Substitutions in an antibody against a Paenibacillus acyl carrier protein

The target was an acyl carrier protein from Paenibacillus, one of a family of small proteins that hold growing acyl chains during biosynthesis. The site spanned helices and adjoining loops, and the binder was an antibody Fv, numbered here sequentially along each chain. All structures and outcomes were computed, and none was tested by experiment.

Target sequence: MEIDERIKPCITGIFRHRIEVDEQTNLLKVGVDSINFIRIVVALEEEFDIEIMDAAVKLDNFTSLPRIRSLIAGYLEQRGAGNE

Starting antibody: VH: EVQLQESGPSLVKPSQTLSLTCSVTGDPSRKQAWSWIRKFPGNKLEYMGYILYRGITDYHPSLKSRISITRDTSKNQHYLQLSSVTTEDTATYYCANLQDDYWGEGTLVTVSA VL: DIVLTQSPATLSVTPGDSVSLSCRASQSVSYSLHWYQQKSHESPRLLIKYASERMSGIPSRFSGSGSGTDFTLSINSVETEDFGMYFCQQSLSIPLTFGGGTKLEIK

In silico complex, binder last:
């Protein structure tokens, strides 16, 4: 399953209204902020069964689909390589 | 329903550390952010800082050298410590969850010799 | 820090009047601007989140509008229970900041 198709609902699901998310979407302009981005973090951790490290839990890492994809891909790569 | 309750001394002497507890009941989500906010005489509100569910904190820059926010997840409690207080720290202190609009009743702390 | 400037500082009205309260941000906060009401001896109560989303249980006479730097809370036909303090609060940037408040009082 394409990773983006799993990421997008974790973003859009925190809003009561419909938003569109693509490669160019600035999430700050559609309503992601310092309060609600935590809901995105929680949703991503649950969807991918990961624990995002403390240093990465900051708004700047959740302002676009590419940034979130890069973060998640790194954790999935570690899981495959480190198989704990 | 989620309920928040602040507790701690209502009177603190200058230069001491103000210590408050926020107790959370009502089966809150374990993945929340908890804030401390104070209201000064004259109705001015100040965000002091928050603690995230994993212990990550953020503090208002003006308080950074004197503030500590900590938690005990097994007790569903969060703690505020503010060191080296002066009379200018006299305020009503609230704990809150701003994501879901939960606020404690507030506790007045007076700093006086 | 993002400074929120509320005006007027005090608004004296008769019940039944319609009013607008202003909140101006020192830089864009997009839609991350919220309105609280605080009555004497009570905790703050969220009325409107994200500029225009009225919270459950808040009367329809309250509405919010704006984005970026200029925001308005409107109260159509003020009722006696509406008197008190109103604060705006931004959540785009840490530290979270509040406006200085508008006191809505009876004329």
């Amino acid at each position: 399953m394409e990773i983006d198709e799993r990421i997008k609902p974790c973003i859009t699901g925190i809003f009561r209204h419909r938003i569109e998310v693509d490669e160019q979407t600035n999430l700050l302009k559609v309503g992601v902020d310092s309060i609600n981005f935590i809901r995105i973090v929680v949703a991503l951790e649950e969807e991918f069964d990961i624990e995002i490290m403390d240093a990465a839990v900051k708004l700047d890492n959740f302002t676009s689909l590419p940034r979130i994809r890069s973060l998640i891909a790194g954790y999935l790569e570690q899981r495959g390589a480190g198989n704990e | 329903e989620v309920q928040l309750q602040e507790s701690g001394p209502s009177l603190v002497k200058p230069s001491q550390t103000l210590s408050l507890t926020c107790s959370v009941t009502g089966d809150p989500s374990r993945k929340q952010a908890w804030s401390w906010i104070r209201k000064f005489p004259g109705n001015k509100l100040e965000y002091m800082g928050y603690i995230l569910y994993r212990g990550i904190t953020d503090y208002h820059p003006s308080l950074k050298s004197r503030i500590s926010i900590t938690r005990d997840t097994s007790k569903n409690q969060h703690y505020l410590q503010l060191s080296s207080v002066t009379t200018e720290d006299t305020a009503t202190y609230y704990c809150a969850n701003l994501q879901d609009d939960y606020w404690g009743e507030g506790t007045l702390v007076t700093v006086s010799a | 820090d993002i400074v929120l400037t509320q005006s007027p500082a005090t608004l004296s009205v008769t019940p039944g009047d319609s009013v607008s309260l202003s909140c101006r941000a020192s830089q864009s906060v997009s839609y991350s601007l919220h309105w609280y009401q605080q009555k004497s001896h009570e905790s703050p109560r969220l009325l409107i989140k994200y500029a225009s989303e009225r919270m459950s249980g808040i009367p329809s006479r309250f509405s919010g509008s704006g984005s970026g730097t200029d925001f308005t809370l409107s109260i159509n036909s003020v009722e006696t229970e509406d008197f008190g303090m109103y604060f705006c609060q931004q959540s785009l940037s840490i530290p979270l900041t509040f406006g200085g408040g508008t006191k809505l009082e009876i004329k």

At the start, the light chain met the target's D33, S34 and I35 loop. The heavy chain reached the target's hydrophobic I35, I38 and V42, basic R39, and acidic E45, E46, E51 and D54. Each mutant was compared with the reference, the best design up to that point.

The first mutant, light-chain R54K, was predicted to be neutral. Neither arginine nor lysine made steady contact with the target from this CDR-L2 position, and the charge was preserved.

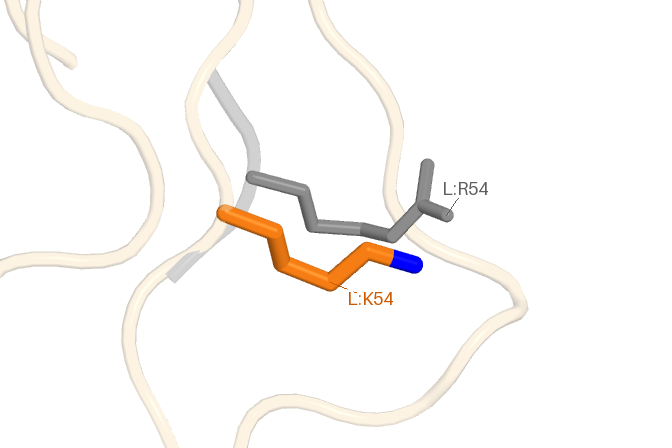
Light-chain R54K, with no target residue near enough to draw; close-ups show the old side chain in gray, the new in orange and target residues in blue. Each close-up shows one of several predicted models, with close polar atoms joined by dashes; the text counts only contacts that most of the models share.

Under heavy-chain L98V with light-chain S32T, predicted affinity moved downward. Valine still touched target I35 from CDR-H3. In CDR-L1, threonine lay against target G31 and D33 but lacked serine's hydrogen bond to D33. Both new residues branch close to the backbone and may have fitted less easily, though neither was tested alone.

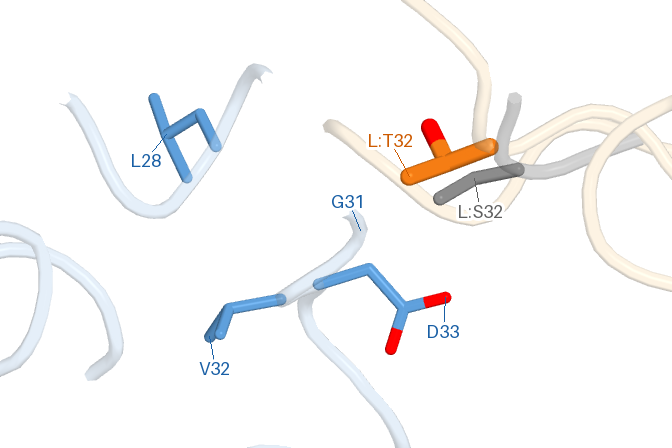
Light-chain S32T with target L28, G31, V32 and D33.

Light-chain S91L with L96N, both in CDR-L3, gave a predicted loss in affinity. Leucine kept the backbone pairing with target S34 but had no hydroxyl to offer target D33. Asparagine traded a hydrophobic contact with target I35 for a hydrogen bond to S34. Crowding at one position or lost hydrophobic cover at the other could have been responsible.

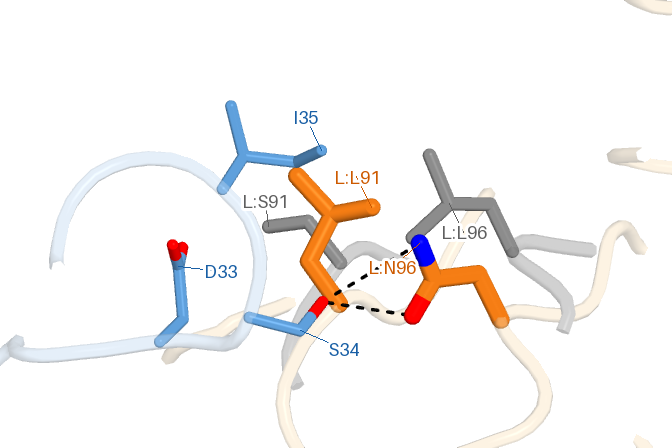
Light-chain S91L and L96N with target D33, S34 and I35.

For heavy-chain R54I with light-chain S30G, the verdict was a large predicted loss. The CDR-H2 arginine had formed salt bridges with target E45, E51 and D54 and a hydrogen bond to the backbone of I52, while the serine had bonded to the backbone of target L28. The mutant could not be placed reliably, so its contacts were unknown. Removing a positive charge from an acidic cluster was the likelier cause.

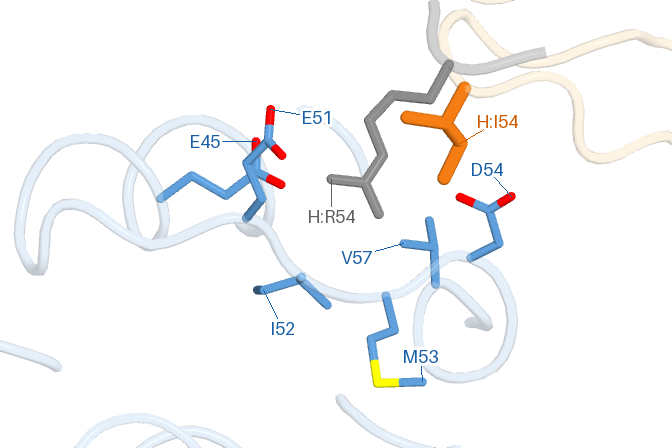
Heavy-chain R54I with target E45, E51, I52, M53, D54 and V57.

Under heavy-chain D100Q, predicted affinity did not move. The CDR-H3 aspartate had formed a salt bridge with target R39, and glutamine made no lasting contact. A salt bridge can contribute little when water competes for both charges.

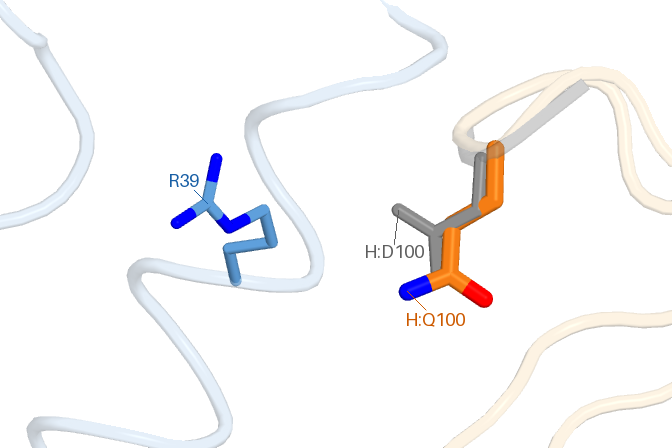
Heavy-chain D100Q with target R39.

Heavy-chain D100Y brought no change in predicted affinity. The bridge to target R39 disappeared again, the ring found no steady partner, and heavy-chain Y53 lost contact with target V42. Position 100 appeared to tolerate quite different side chains.

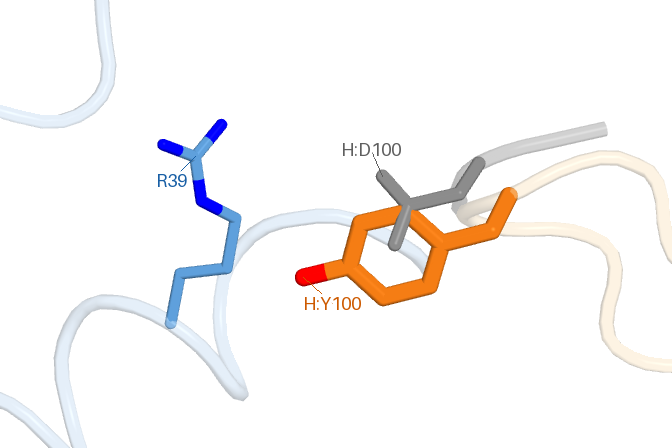
Heavy-chain D100Y with target R39.

Heavy-chain I56Q with light-chain S91G was judged neutral in the prediction. Glutamine in CDR-H2 stayed against target D54 but no longer reached V57. Glycine gave up the hydrogen bond to target D33 and the contact with I35, yet kept the backbone pairing with S34. This suggested that the serine side chain was dispensable, although the two substitutions could have offset each other.

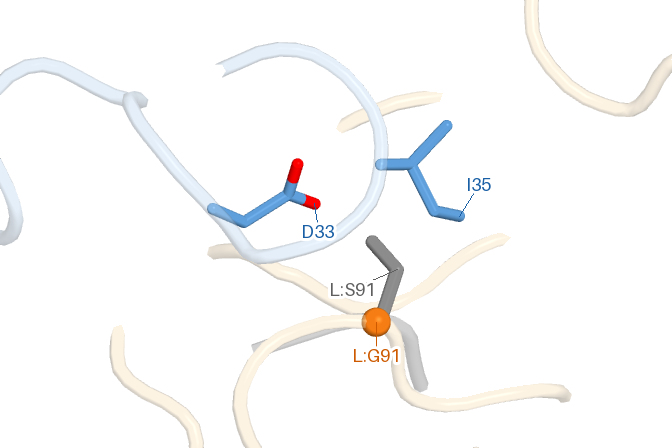
Light-chain S91G with target D33 and I35.

Under heavy-chain Q32D with light-chain I94L, predicted affinity rose sharply. The CDR-H1 glutamine had no steady partner, whereas aspartate formed a salt bridge with target R39. Leucine rested against target S34 much as isoleucine had, and heavy-chain Y50 gained a hydrogen bond to that residue's backbone. Heavy-chain R30 also came near target R39, a pairing of like charges. The new bridge was a plausible source of the gain, but was not isolated. Both substitutions entered the reference.

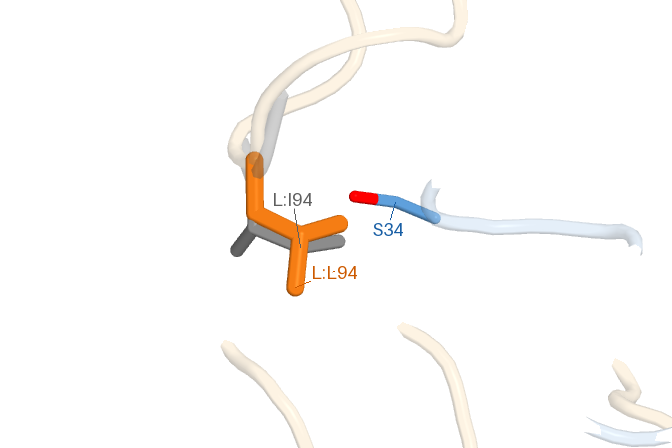
Light-chain I94L with target S34.

Light-chain S91Y produced a large predicted loss in affinity. Tyrosine kept the backbone pairing with target S34 and pressed against D33 and I35, but the hydrogen bond to D33 went, and light-chain Y50 no longer nestled against that aspartate. Since the glycine mutant had managed without the bond, and the leucine mutant had suffered, bulk was probably the problem.

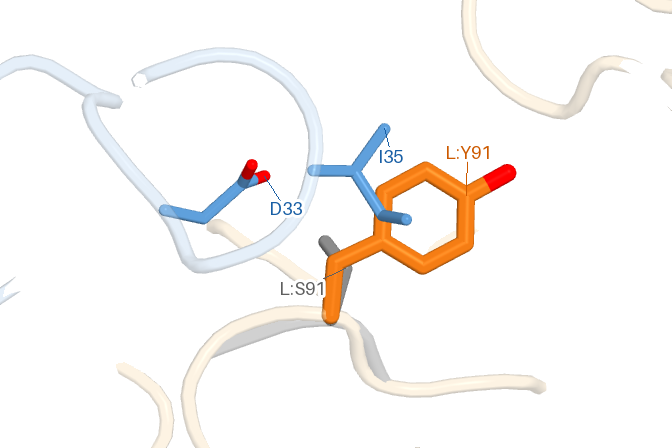
Light-chain S91Y with target D33 and I35.

The verdict on heavy-chain R30I with light-chain S93T was no predicted change. Isoleucine removed the CDR-H1 positive charge near target R39 and made no steady contact of its own. Threonine, like serine, only grazed target S34. Relieving the apparent repulsion brought no evident benefit.

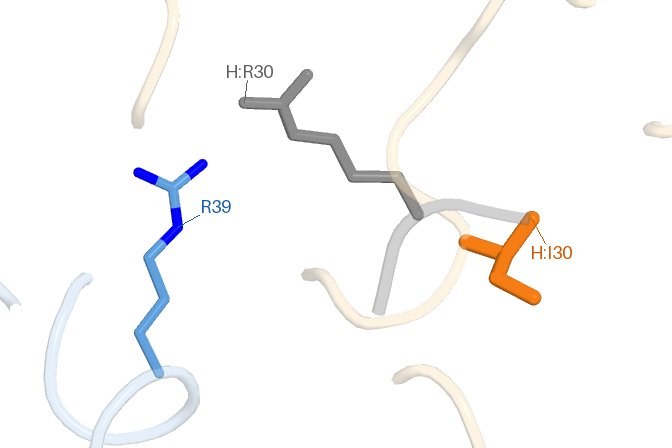
Heavy-chain R30I with target R39.

With heavy-chain Q99G and light-chain L92G, predicted affinity fell. The glutamine had lain against target I35 and R39, while the leucine had covered target L28 and bonded to S34 through its backbone. Both glycines merely brushed the target. Lost surface contact and looser loops were reasonable explanations.

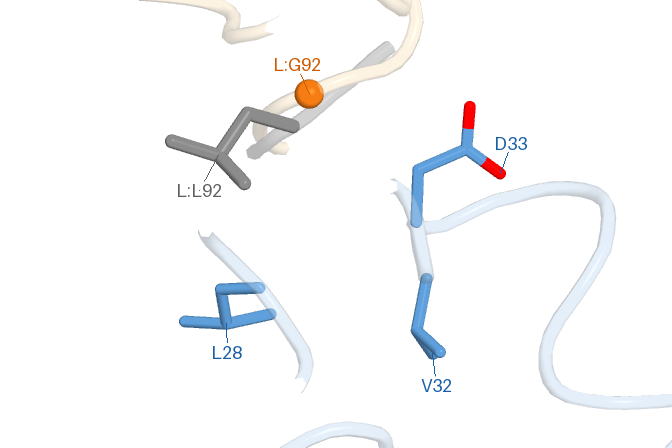
Light-chain L92G with target L28, V32 and D33.

Heavy-chain R30S with Y50I showed a predicted loss in affinity. Neither new residue held a target contact. The tyrosine's hydrogen bond to the backbone of target S34 vanished, as did the bridge from heavy-chain D32 to target R39, although light-chain E53 gained one to target R16. Because the arginine had been replaced earlier without apparent cost, suspicion fell mainly on Y50I.

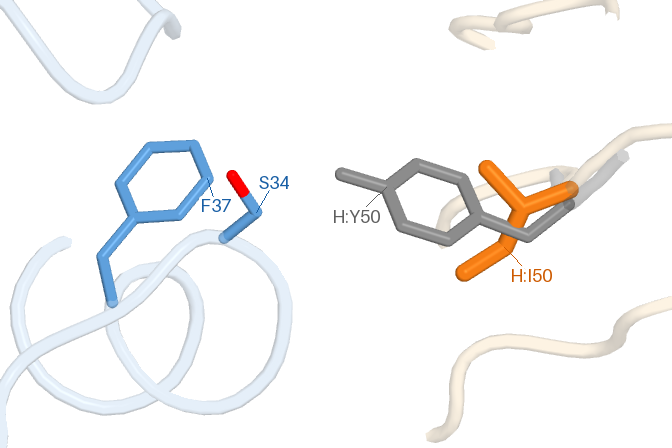
Heavy-chain Y50I with target S34 and F37.

Light-chain Y50W with L92Q was predicted to weaken binding. Tryptophan in CDR-L2 spread over target G31, D33 and N36 but lost tyrosine's hydrogen bonds to the last two. Glutamine kept the backbone bond to target S34 but left L28, and light-chain S32 lost hold of target D33. A larger ring was perhaps a poor exchange for a well-placed hydroxyl, though the missing leucine could also have mattered.

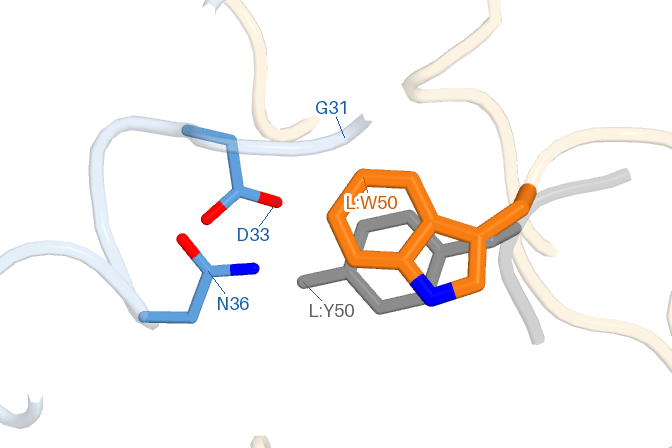
Light-chain Y50W with target G31, D33 and N36.

Under light-chain S30Y, predicted affinity moved upward. Serine's hydrogen bond to the backbone of target L28 gave way to a ring lying against L28 and K29. Light-chain S32 lost its contacts with target D33, while light-chain S91 settled against that residue. Covering the leucine and the lysine's hydrocarbon stem apparently outweighed the lost bonds. This single substitution joined the reference.

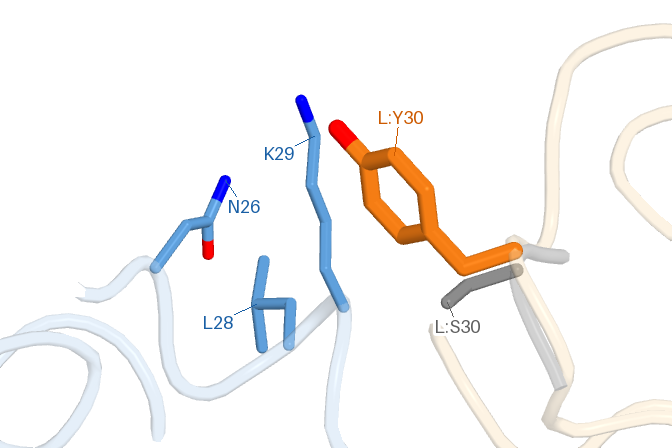
Light-chain S30Y with target N26, L28 and K29.

Heavy-chain R30K with D100N left predicted affinity unchanged. Neither arginine nor lysine held a target contact at position 30 in this comparison. Asparagine replaced the salt bridge to target R39 with a hydrogen bond, again suggesting that position 100 needed no charge.

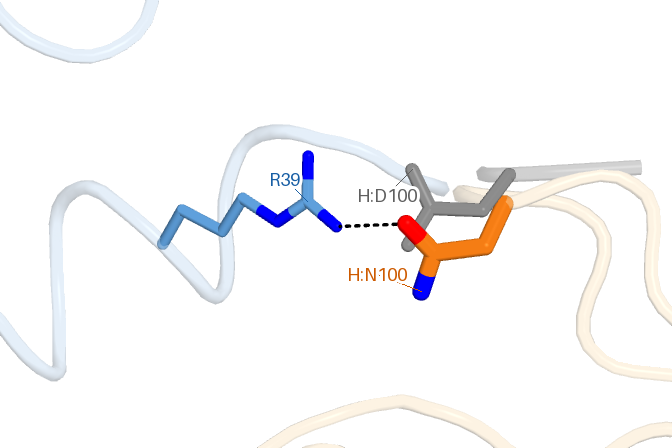
Heavy-chain D100N with target R39.

Heavy-chain R54I with light-chain L92A was predicted to bind far more weakly. Isoleucine touched target V57 but abandoned the bridges to E45, E51 and D54 and the bond to I52. Alanine kept the backbone bond to target S34 but could not reach L28. Two large losses now shared R54I, which pointed to the arginine's importance without isolating it.

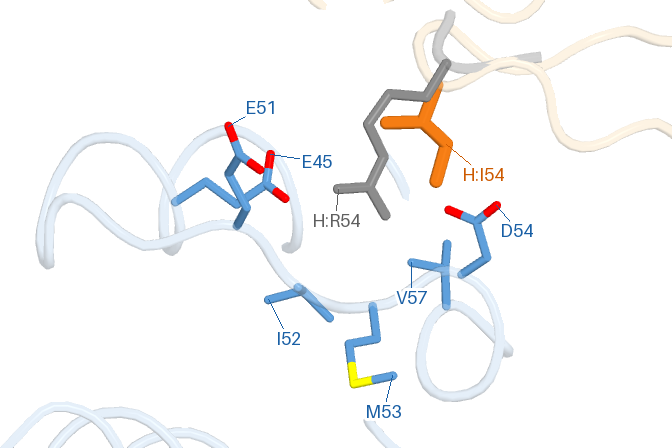
Heavy-chain R54I with target E45, E51, I52, M53, D54 and V57.

With heavy-chain R30K and D101G, predicted affinity increased. This time lysine lay against target V42 and formed a salt bridge with E46, where arginine had lacked a steady partner. Heavy-chain K31 gained contact with target R39, and light-chain S32 regained its bond to target D33, while heavy-chain L98 left target I35. Position 101 in CDR-H3 had no stable target contact before or after. Since R30K had appeared in a neutral mutant, glycine may have helped indirectly, but the contacts did not show how. Both substitutions were carried forward.

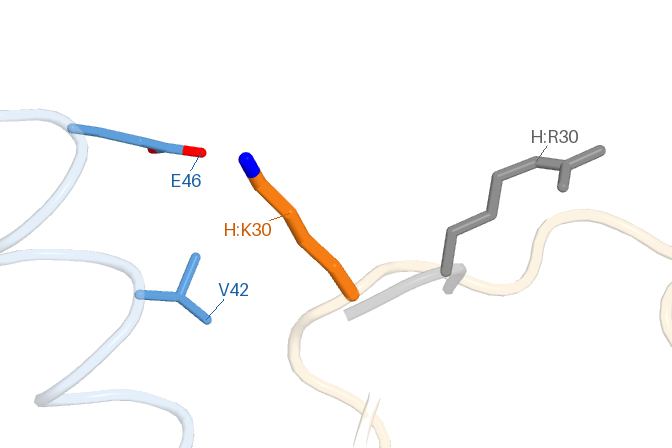
Heavy-chain R30K with target V42 and E46.

Heavy-chain K31E with D100E yielded no predicted change in affinity. Glutamate 31 stayed against target R39 and V42 and exchanged a backbone hydrogen bond to R39 for a salt bridge. Glutamate 100 preserved its bridge, but heavy-chain D32 lost its own. The acids may simply have competed for one arginine.

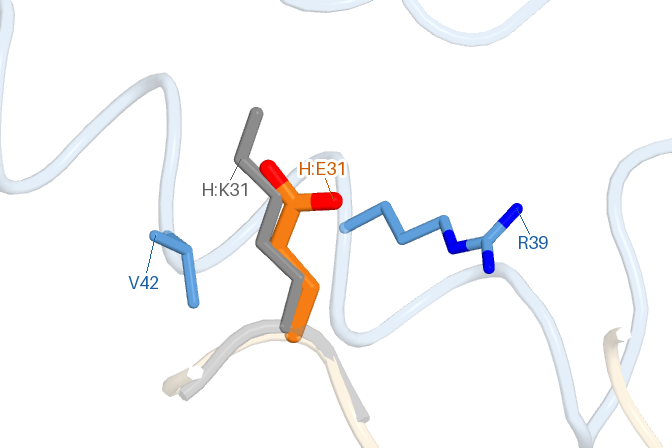
Heavy-chain K31E with target R39 and V42.

The best design carried heavy-chain R30K, Q32D and D101G with light-chain S30Y and I94L. It was predicted to bind far better than the starting antibody, with a confidently modelled interface.

Final antibody: VH: EVQLQESGPSLVKPSQTLSLTCSVTGDPSKKDAWSWIRKFPGNKLEYMGYILYRGITDYHPSLKSRISITRDTSKNQHYLQLSSVTTEDTATYYCANLQDGYWGEGTLVTVSA VL: DIVLTQSPATLSVTPGDSVSLSCRASQSVYYSLHWYQQKSHESPRLLIKYASERMSGIPSRFSGSGSGTDFTLSINSVETEDFGMYFCQQSLSLPLTFGGGTKLEIK

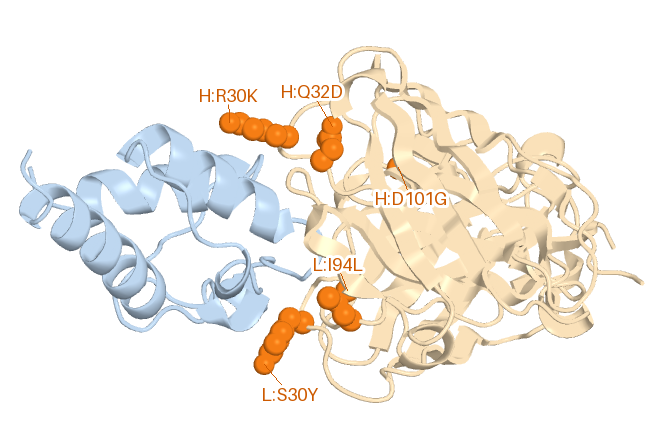
The final complex, with the target pale blue, the binder pale orange and side chains that differ from the start as orange spheres.

On the heavy chain, the predictions favored arginine at position 54 facing target E45, E51 and D54, aspartate at 32 facing target R39, and tyrosine at 50 bonding to target S34. Lysine at 30, reaching target E46, was favored together with glycine at 101. Position 100 was permissive, and a further acid near target R39 brought no evident benefit.

On the light chain, they favored tyrosine at 30 and leucine at 92 over target L28, tyrosine at 50 bonding to target D33 and N36, and leucines at 94 and 96 beside target S34 and I35. Most of these preferences came from paired substitutions and remained tentative. The predictions argued against bulk at light-chain 91, a hydrophobic replacement for heavy-chain R54, and trimming heavy-chain Q99 and light-chain L92 together to glycine.